User: The target is single-stranded DNA-binding protein from Flavobacteriales.

Target sequence: MKNKVQLIGYVGQDPEFRNFENEVSRLKCSIATHDRVKNAEGAYEDRTVWHNVVMFNKLASRASKILKRGDLCAIEGSLSYYSYTNTEQQSVNRTDVVARDFAYLGNASAKEPKSVEETA

Starting nanobody, numbered sequentially along the chain: QVQLVESGGGLVQAEGSLRLSCLVSGDISIYFMMGWYRQAPGKQREFVARILSDGSISYADSVRGRFTISKDNSKKTLYLQMGSLQPEDTAVYYCRLGYFDDYWGQGTQVTVSS

Here is the predicted structure of the unmutated complex.
């Protein structure tokens, strides 16, 4: 077991798909995970964490046709850490999840009667 | 934003050689795609060569056999070795990095005189 991450959460914005010629492609999206955590006073609060997710090639193409903003999904992948120096000579650190697989788990609005439903 | 600085362009006689470099301000081992593109005056930017994170390499038909793409992770540099240059290779050459975001360099001019 070298480097494994699983996320279950909601797609934040419509995923962005890019084709780099031929069959080389990339999809990027953000996934929100929600936890209930205990605060300093012992009460539970909701906490949202945003994750940057990237995927490539056939997986990216398939996800671009399936995942949309607000969808519940599962992501399996690995952590990628990297850094660079920006134009202001500052060190910038990034953490992304490189997906190896995903699963569509539903859309909350699809379960509700039409009328006044709100997106979850 | 990550910085990309191309160098190595210039004026060269037909059948000559040039080596382009693209220096990156960060680790290049993480990029899914690293490549070279070019744009001649009045034309669309076109693909030249790329190397993927799995080591696979592709070339445009017009440069296959004459150009070689490579990289050096320790020097954070992508290279394009150009041989047997022809006037048709005259263009601004751009490096491109692709991963979560995609980045372009500012370009370096290559001019091949007959």
């Amino acid at each position: 077991m070298k480097n494994k991450v699983q996320l279950i959460g909601y797609v934040g914005q419509d995923p962005e798909f890019r084709n780099f010629e031929n069959e080389v492609s990339r999809l990027k999206c953000s996934i929100a995970t929600h936890d209930r955590v205990k605060n300093a006073e012992g009460a539970y609060e909701d906490r949202t964490v945003w994750h940057n997710v990237v995927m490539f090639n056939k997986l990216a193409s398939r996800a671009s046709k399936i995942l949309k903003r607000g969808d519940l999904c599962a992501i399996e992948g690995s952590l990628s850490y990297y850094s660079y120096t920006n134009t202001e000579q500052q060190s910038v650190n990034r953490t992304d999840v490189v997906a190896r697989d995903f699963a569509y788990l539903g859309n909350a609005s699809a379960k509700e009667p039409k009328s006044v439903e709100e997106t979850a | 934003q990550v910085q990309l600085v191309e160098s190595g362009g210039g004026l060269v006689q037909a059948e000559g050689s040039l080596r382009l470099s693209c220096l990156v301000s960060g680790d290049i081992s993480i990029y899914f795609m690293m490549g070279w593109y070019r744009q001649a005056p009045g034309k669309q930017r076109e693909f030249v060569a790329r190397i993927l994170s799995d080591g696979s390499i592709s070339y445009a038909d017009s440069v296959r056999g004459r150009f070689t793409i490579s990289k050096d992770n320790s020097k954070k540099t992508l290279y394009l070795q150009m041989g047997s240059l022809q006037p048709e290779d005259t263009a601004v050459y751009y490096c491109r990095l692709g991963y979560f975001d995609d980045y372009w360099g500012q370009g370096t001019q290559v001019t091949v005189s007959s």

All structures and binding effects here are predictions, so experiments might show something different.

What does G26S/Y99R do to the nanobody?

Model: The variant is expected to be a much weaker binder. In the parent sequence, Gly26 in CDR1 grazes target Ser83 and Tyr84. Tyr99 in CDR3 lies against target Val54, Phe56, Tyr82 and Val98 and hydrogen-bonds to Ser80 and Asp96. The variant cannot be placed reliably, so contacts cannot show which substitution is responsible.

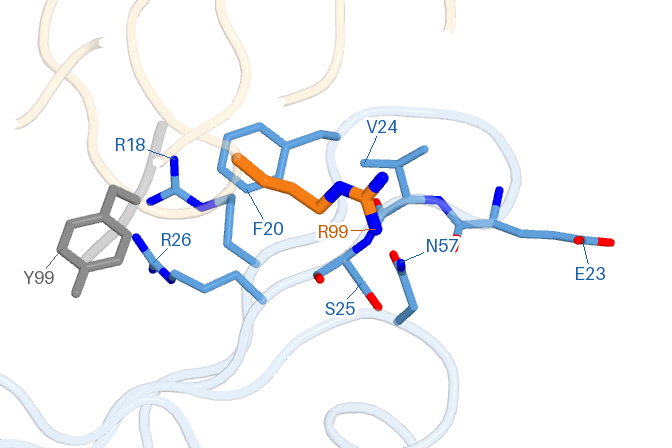
Y99R overlaid on the parent pose near target Val24 and Arg26, with the old side chain gray, the new orange and target residues blue. These views use one predicted model apiece and draw its polar contacts as dashes; the text goes by what most predictions agree on, which may be fewer bonds.

User: What about R50G/Y99L?

Model: This too is expected to be a much weaker binder. Binder Arg50 only brushes target Glu21, Asn22 and Val24, while leucine at 99 gives up tyrosine's ring and hydroxyl. No dependable pose emerges to explain the loss.

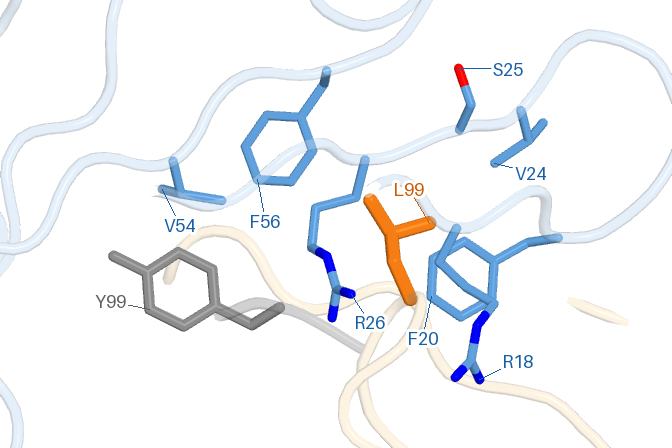
Y99L overlaid on the parent pose near target Arg26, Val54 and Phe56.

User: And I28M/G98V?

Model: A much stronger binder is expected, and it becomes the parent sequence. Binder Gly98 has no steady contact, whereas valine rests against target Phe20, plausibly burying that aromatic surface. Binder Phe100 also gains contact with target Val54. Position 28 has no steady partner before or after, though neither substitution is tested alone.

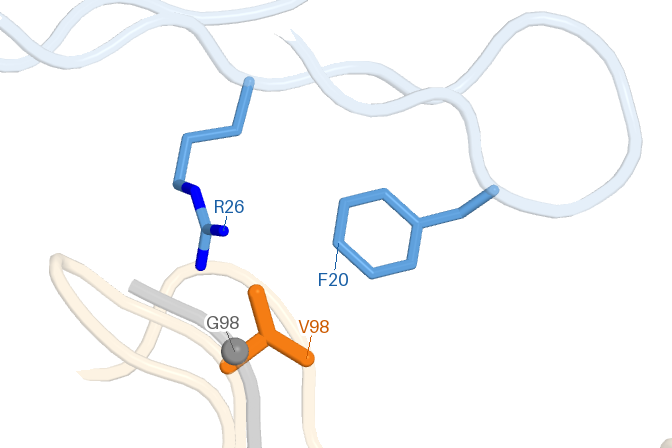
G98V with target Phe20 and Arg26.

User: How does M33V/F100W fare on that background?

Model: It is expected to be a weaker binder. Tryptophan keeps binder Phe100's contacts, including backbone hydrogen bonds to target Arg26 and Lys28, and adds target Arg94. However, the shorter Val33 loses methionine's contact with target Phe20, and binder Leu52 leaves target Val24, which may outweigh the gains.

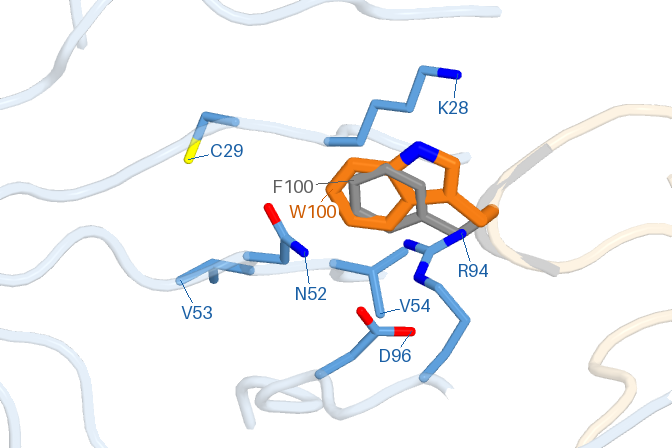
F100W with target Lys28, Asn52 and Arg94.

User: What happens with F32L/F100Y?

Model: The expectation is a weaker binder. Binder Phe32 touches target Val24, Phe56 and Asn57, and leucine misses Asn57. Tyr100 gains a hydrogen bond to target Asn52 but loses contact with Val53 and Asp96. Binder Asp102 also loses its salt bridge to target Arg26.

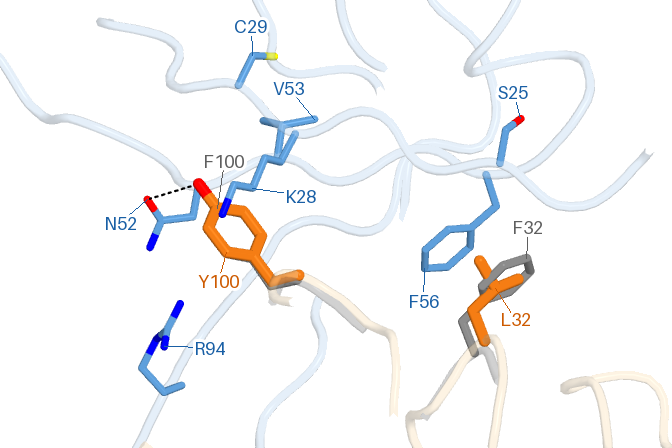
F32L/F100Y with target Lys28, Asn52 and Phe56.

User: And G26I/D102N?

Model: That pair is expected to give a much weaker binder. Binder Asp102 pairs with target Arg18 and Arg26, and neutral asparagine cannot form such salt bridges. Isoleucine meanwhile adds bulk at binder position 26. Either could matter, but the pose is too uncertain to tell.

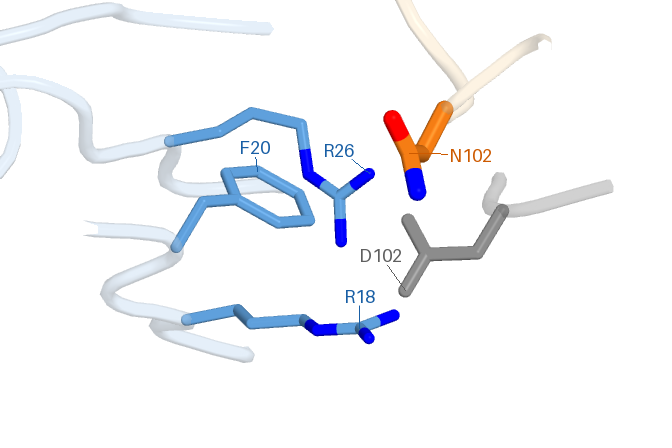
D102N with target Arg18, Phe20 and Arg26.

User: What does F32D/D102Y give?

Model: Again, a much weaker binder is expected. There is no trustworthy pose, but the step puts a charge where binder Phe32 meets hydrophobic target Val24 and Phe56, and removes the charge facing the target's two arginines.

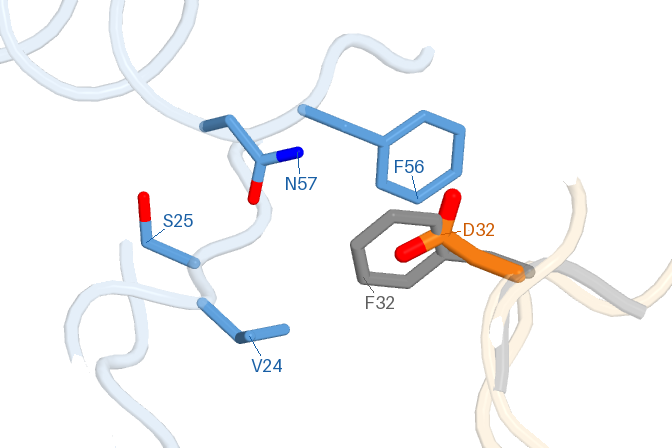
F32D overlaid on the parent pose near target Val24, Phe56 and Asn57.

User: How about D27F/R50V?

Model: This variant is expected to be a much weaker binder. Binder Asp27 shares a backbone hydrogen bond with target Ser83, while Arg50 makes only glancing contact. Both charged residues turn hydrophobic, and without a reliable pose the cause stays open.

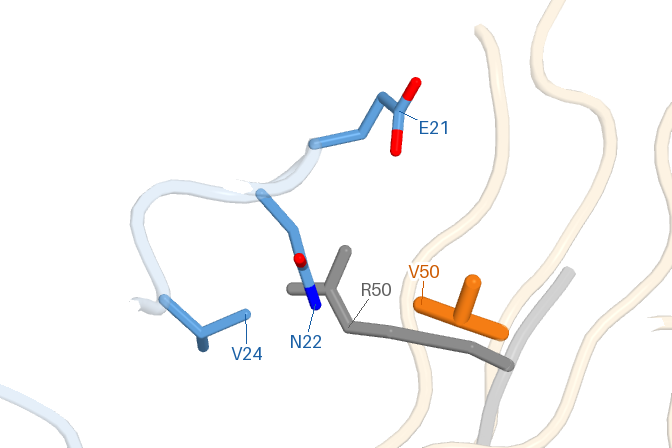
R50V with target Glu21, Asn22 and Val24.

User: And F32L/Y99F?

Model: A weaker binder is expected. Binder Phe99 keeps tyrosine's packing but, lacking the hydroxyl, drops the hydrogen bonds to target Ser80 and Asp96. Binder Leu32 again falls short of target Asn57.

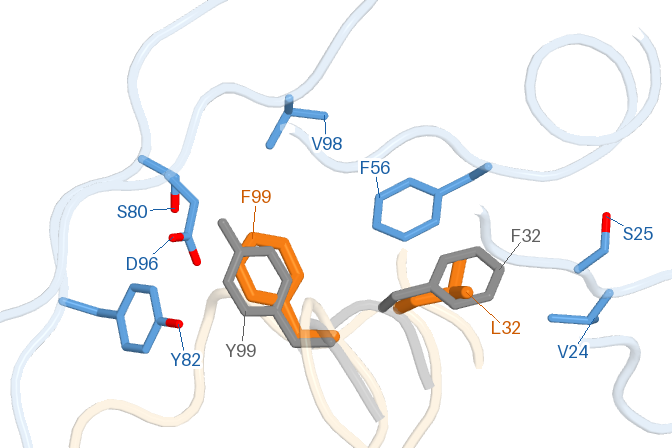
F32L/Y99F with target Val24, Phe56, Ser80 and Asp96.

User: What about I30L/Y99F?

Model: It is expected to be about as strong a binder as the parent sequence, which stays. Leu30 touches target Tyr82 as isoleucine does, and Phe99 loses the same hydrogen bonds. The hydroxyl therefore seems dispensable, pointing to F32L in the previous step.

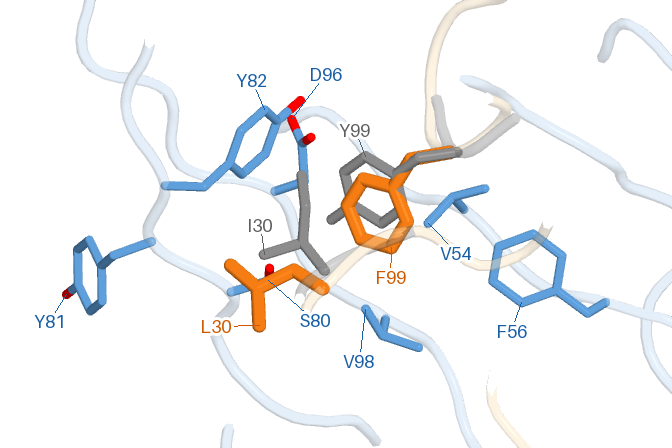
I30L/Y99F with target Ser80, Tyr82 and Asp96.

User: And G26E/Y99F?

Model: Here the expectation is a much weaker binder. Glu26 only skims target Ser83 and Tyr84, as glycine does, but binder Gln3 loses its hydrogen bonds to the backbone of target Thr85 and Asn86. Since Y99F is tolerated alongside I30L, G26E is the likelier cause, perhaps by disturbing the neighbouring framework.

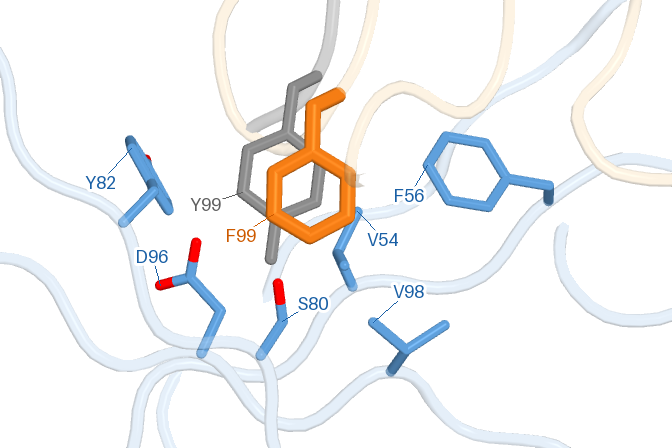
Y99F with target Phe56, Ser80 and Asp96.

User: What does G26A/I30V do?

Model: It is expected to make a weaker binder. Ala26 gains contact with target Tyr84, and Val30 still meets target Tyr82. The losses lie elsewhere: binder Gln3 no longer rests on target Asn86, and binder Tyr99 loses target Val54 and its hydrogen bond to Asp96.

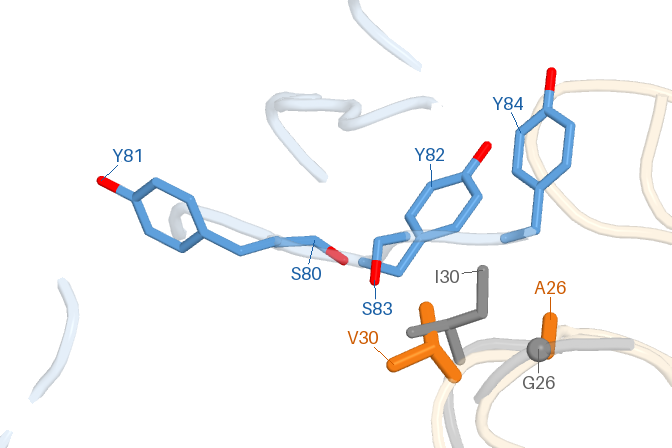
G26A/I30V with target Tyr82, Ser83 and Tyr84.

User: How does F100E/D101Y turn out?

Model: A much weaker binder is expected. Glu100 forms salt bridges with target Lys28 and Arg94, but gives up phenylalanine's packing and sits near the like-charged target Asp96. Tyr101 trades aspartate's salt bridge to target Lys28 for contact with Tyr84. The pose shifts, and binder Val2 and Gln3 lose contacts along target Tyr84 to Asn86.

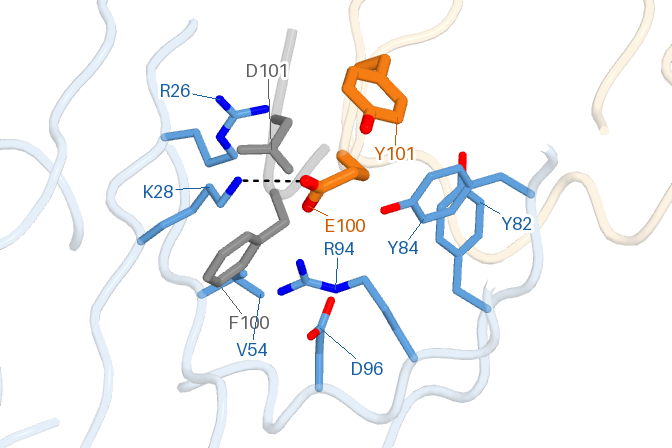
F100E/D101Y with target Lys28, Tyr84, Arg94 and Asp96.

User: And D27Y/F32W?

Model: This one is expected to be a weaker binder. Trp32 loses target Asn57 but adds Phe20, Ser25 and Arg26. Tyr27 touches target Ser83 without aspartate's backbone hydrogen bond, and binder Gln3 loses its bonds to target Thr85 and Asn86. Extra packing apparently fails to compensate.

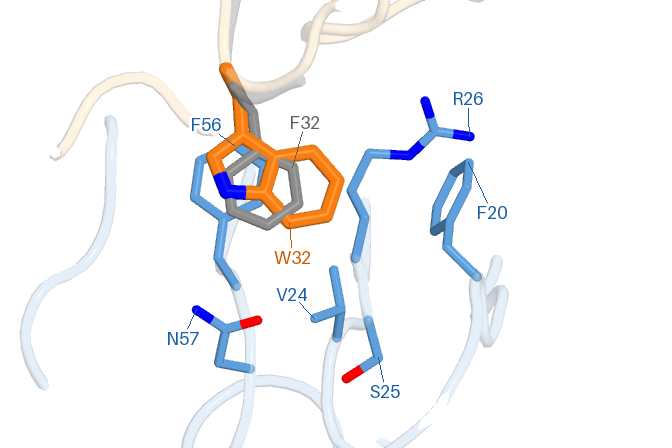
F32W with target Phe20, Val24, Arg26 and Phe56.

User: What about F32W/F100M?

Model: The result is expected to be a much weaker binder. Trp32 spreads out as before, while Met100 loses target Asn52, Val53 and the backbone bond to Arg26. Binder Gln3's hydrogen bonds go again, as does Asp102's salt bridge to target Arg26.

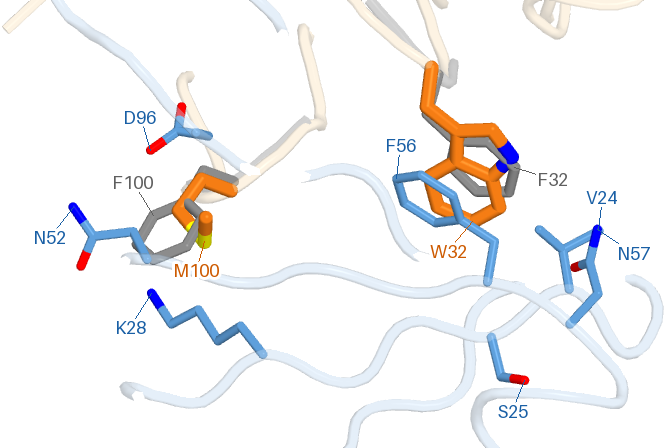
F32W/F100M with target Val24, Lys28, Asn52 and Phe56.

User: And Y31L/F100Y?

Model: A weaker binder is the expected result. Leu31 reaches target Tyr82, where binder Tyr31 has no steady contact, but binder Tyr99 loses that same partner. Tyr100 gains target Arg94 while losing Val53, Asp96 and the backbone bond to Lys28.

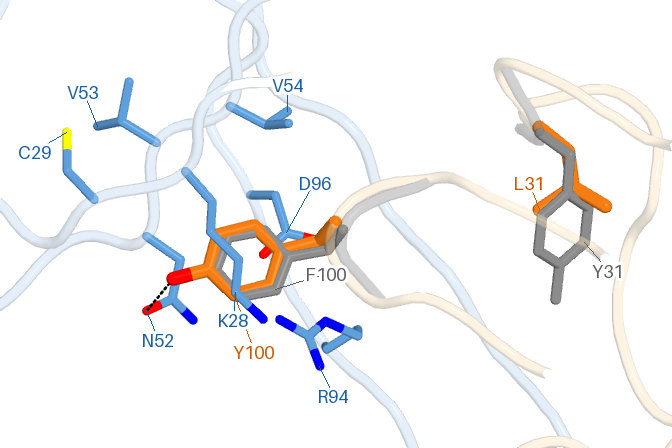
Y31L/F100Y with target Lys28, Val53 and Arg94.

User: What does D54N/Y99R do?

Model: It is expected to be a stronger binder and becomes the parent sequence. Arg99 gives up tyrosine's contacts with target Val54, Phe56 and Val98, keeps those with Arg26, Ser80 and Tyr82, and forms a salt bridge with Asp96. That charge pairing plausibly helps, as binder position 54 has no steady contact either way, but the substitutions are not separated. The loss with G26S/Y99R may thus reflect G26S or the earlier background.

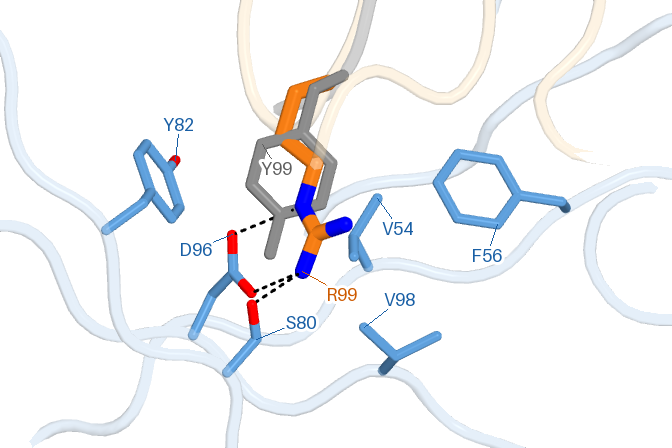
Y99R with target Ser80, Tyr82 and Asp96.

User: Which design is best overall?

Model: The one carrying I28M/D54N/G98V/Y99R, which is expected to be a much stronger binder than the starting nanobody and has a confidently predicted interface.

Final sequence: QVQLVESGGGLVQAEGSLRLSCLVSGDMSIYFMMGWYRQAPGKQREFVARILSNGSISYADSVRGRFTISKDNSKKTLYLQMGSLQPEDTAVYYCRLVRFDDYWGQGTQVTVSS

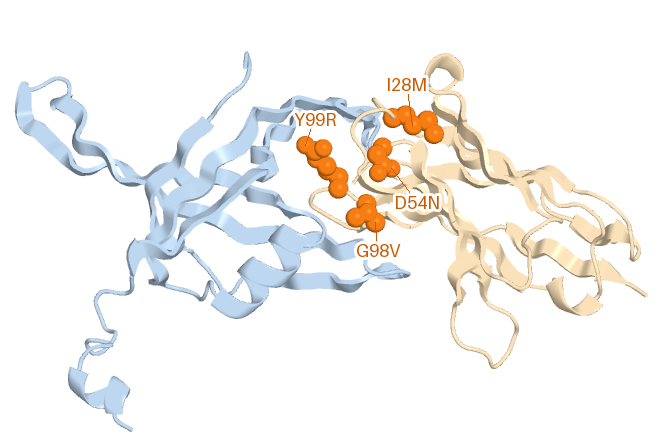
The final complex, with the target pale blue, the binder pale orange and the substituted side chains as orange spheres.

User: What does this target want from a binder?

Model: In CDR3, the predictions favor valine at 98 against target Phe20, and arginine at 99 pairing with target Asp96, with tyrosine or phenylalanine also workable there. They favor phenylalanine at 100, its backbone bonded to target Arg26 and Lys28, and aspartates at 101 and 102 facing target Lys28, Arg18 and Arg26.

In CDR1, they favor an aliphatic residue at 30 against target Tyr82, phenylalanine at 32 against target Val24 and Phe56, and methionine at 33 against target Phe20. The framework contributes too: binder Gln3 and Ser25 hydrogen-bond to the target backbone around Thr85, and binder Tyr37 joins CDR2's Arg50 in holding target Glu21.

They disfavor replacing binder Gly26, Asp27, Phe32, Arg50 or Phe100, removing the CDR3 acids, or adding bulk at the cost of backbone hydrogen bonds. Because every step pairs two substitutions, these single-position preferences remain inferences.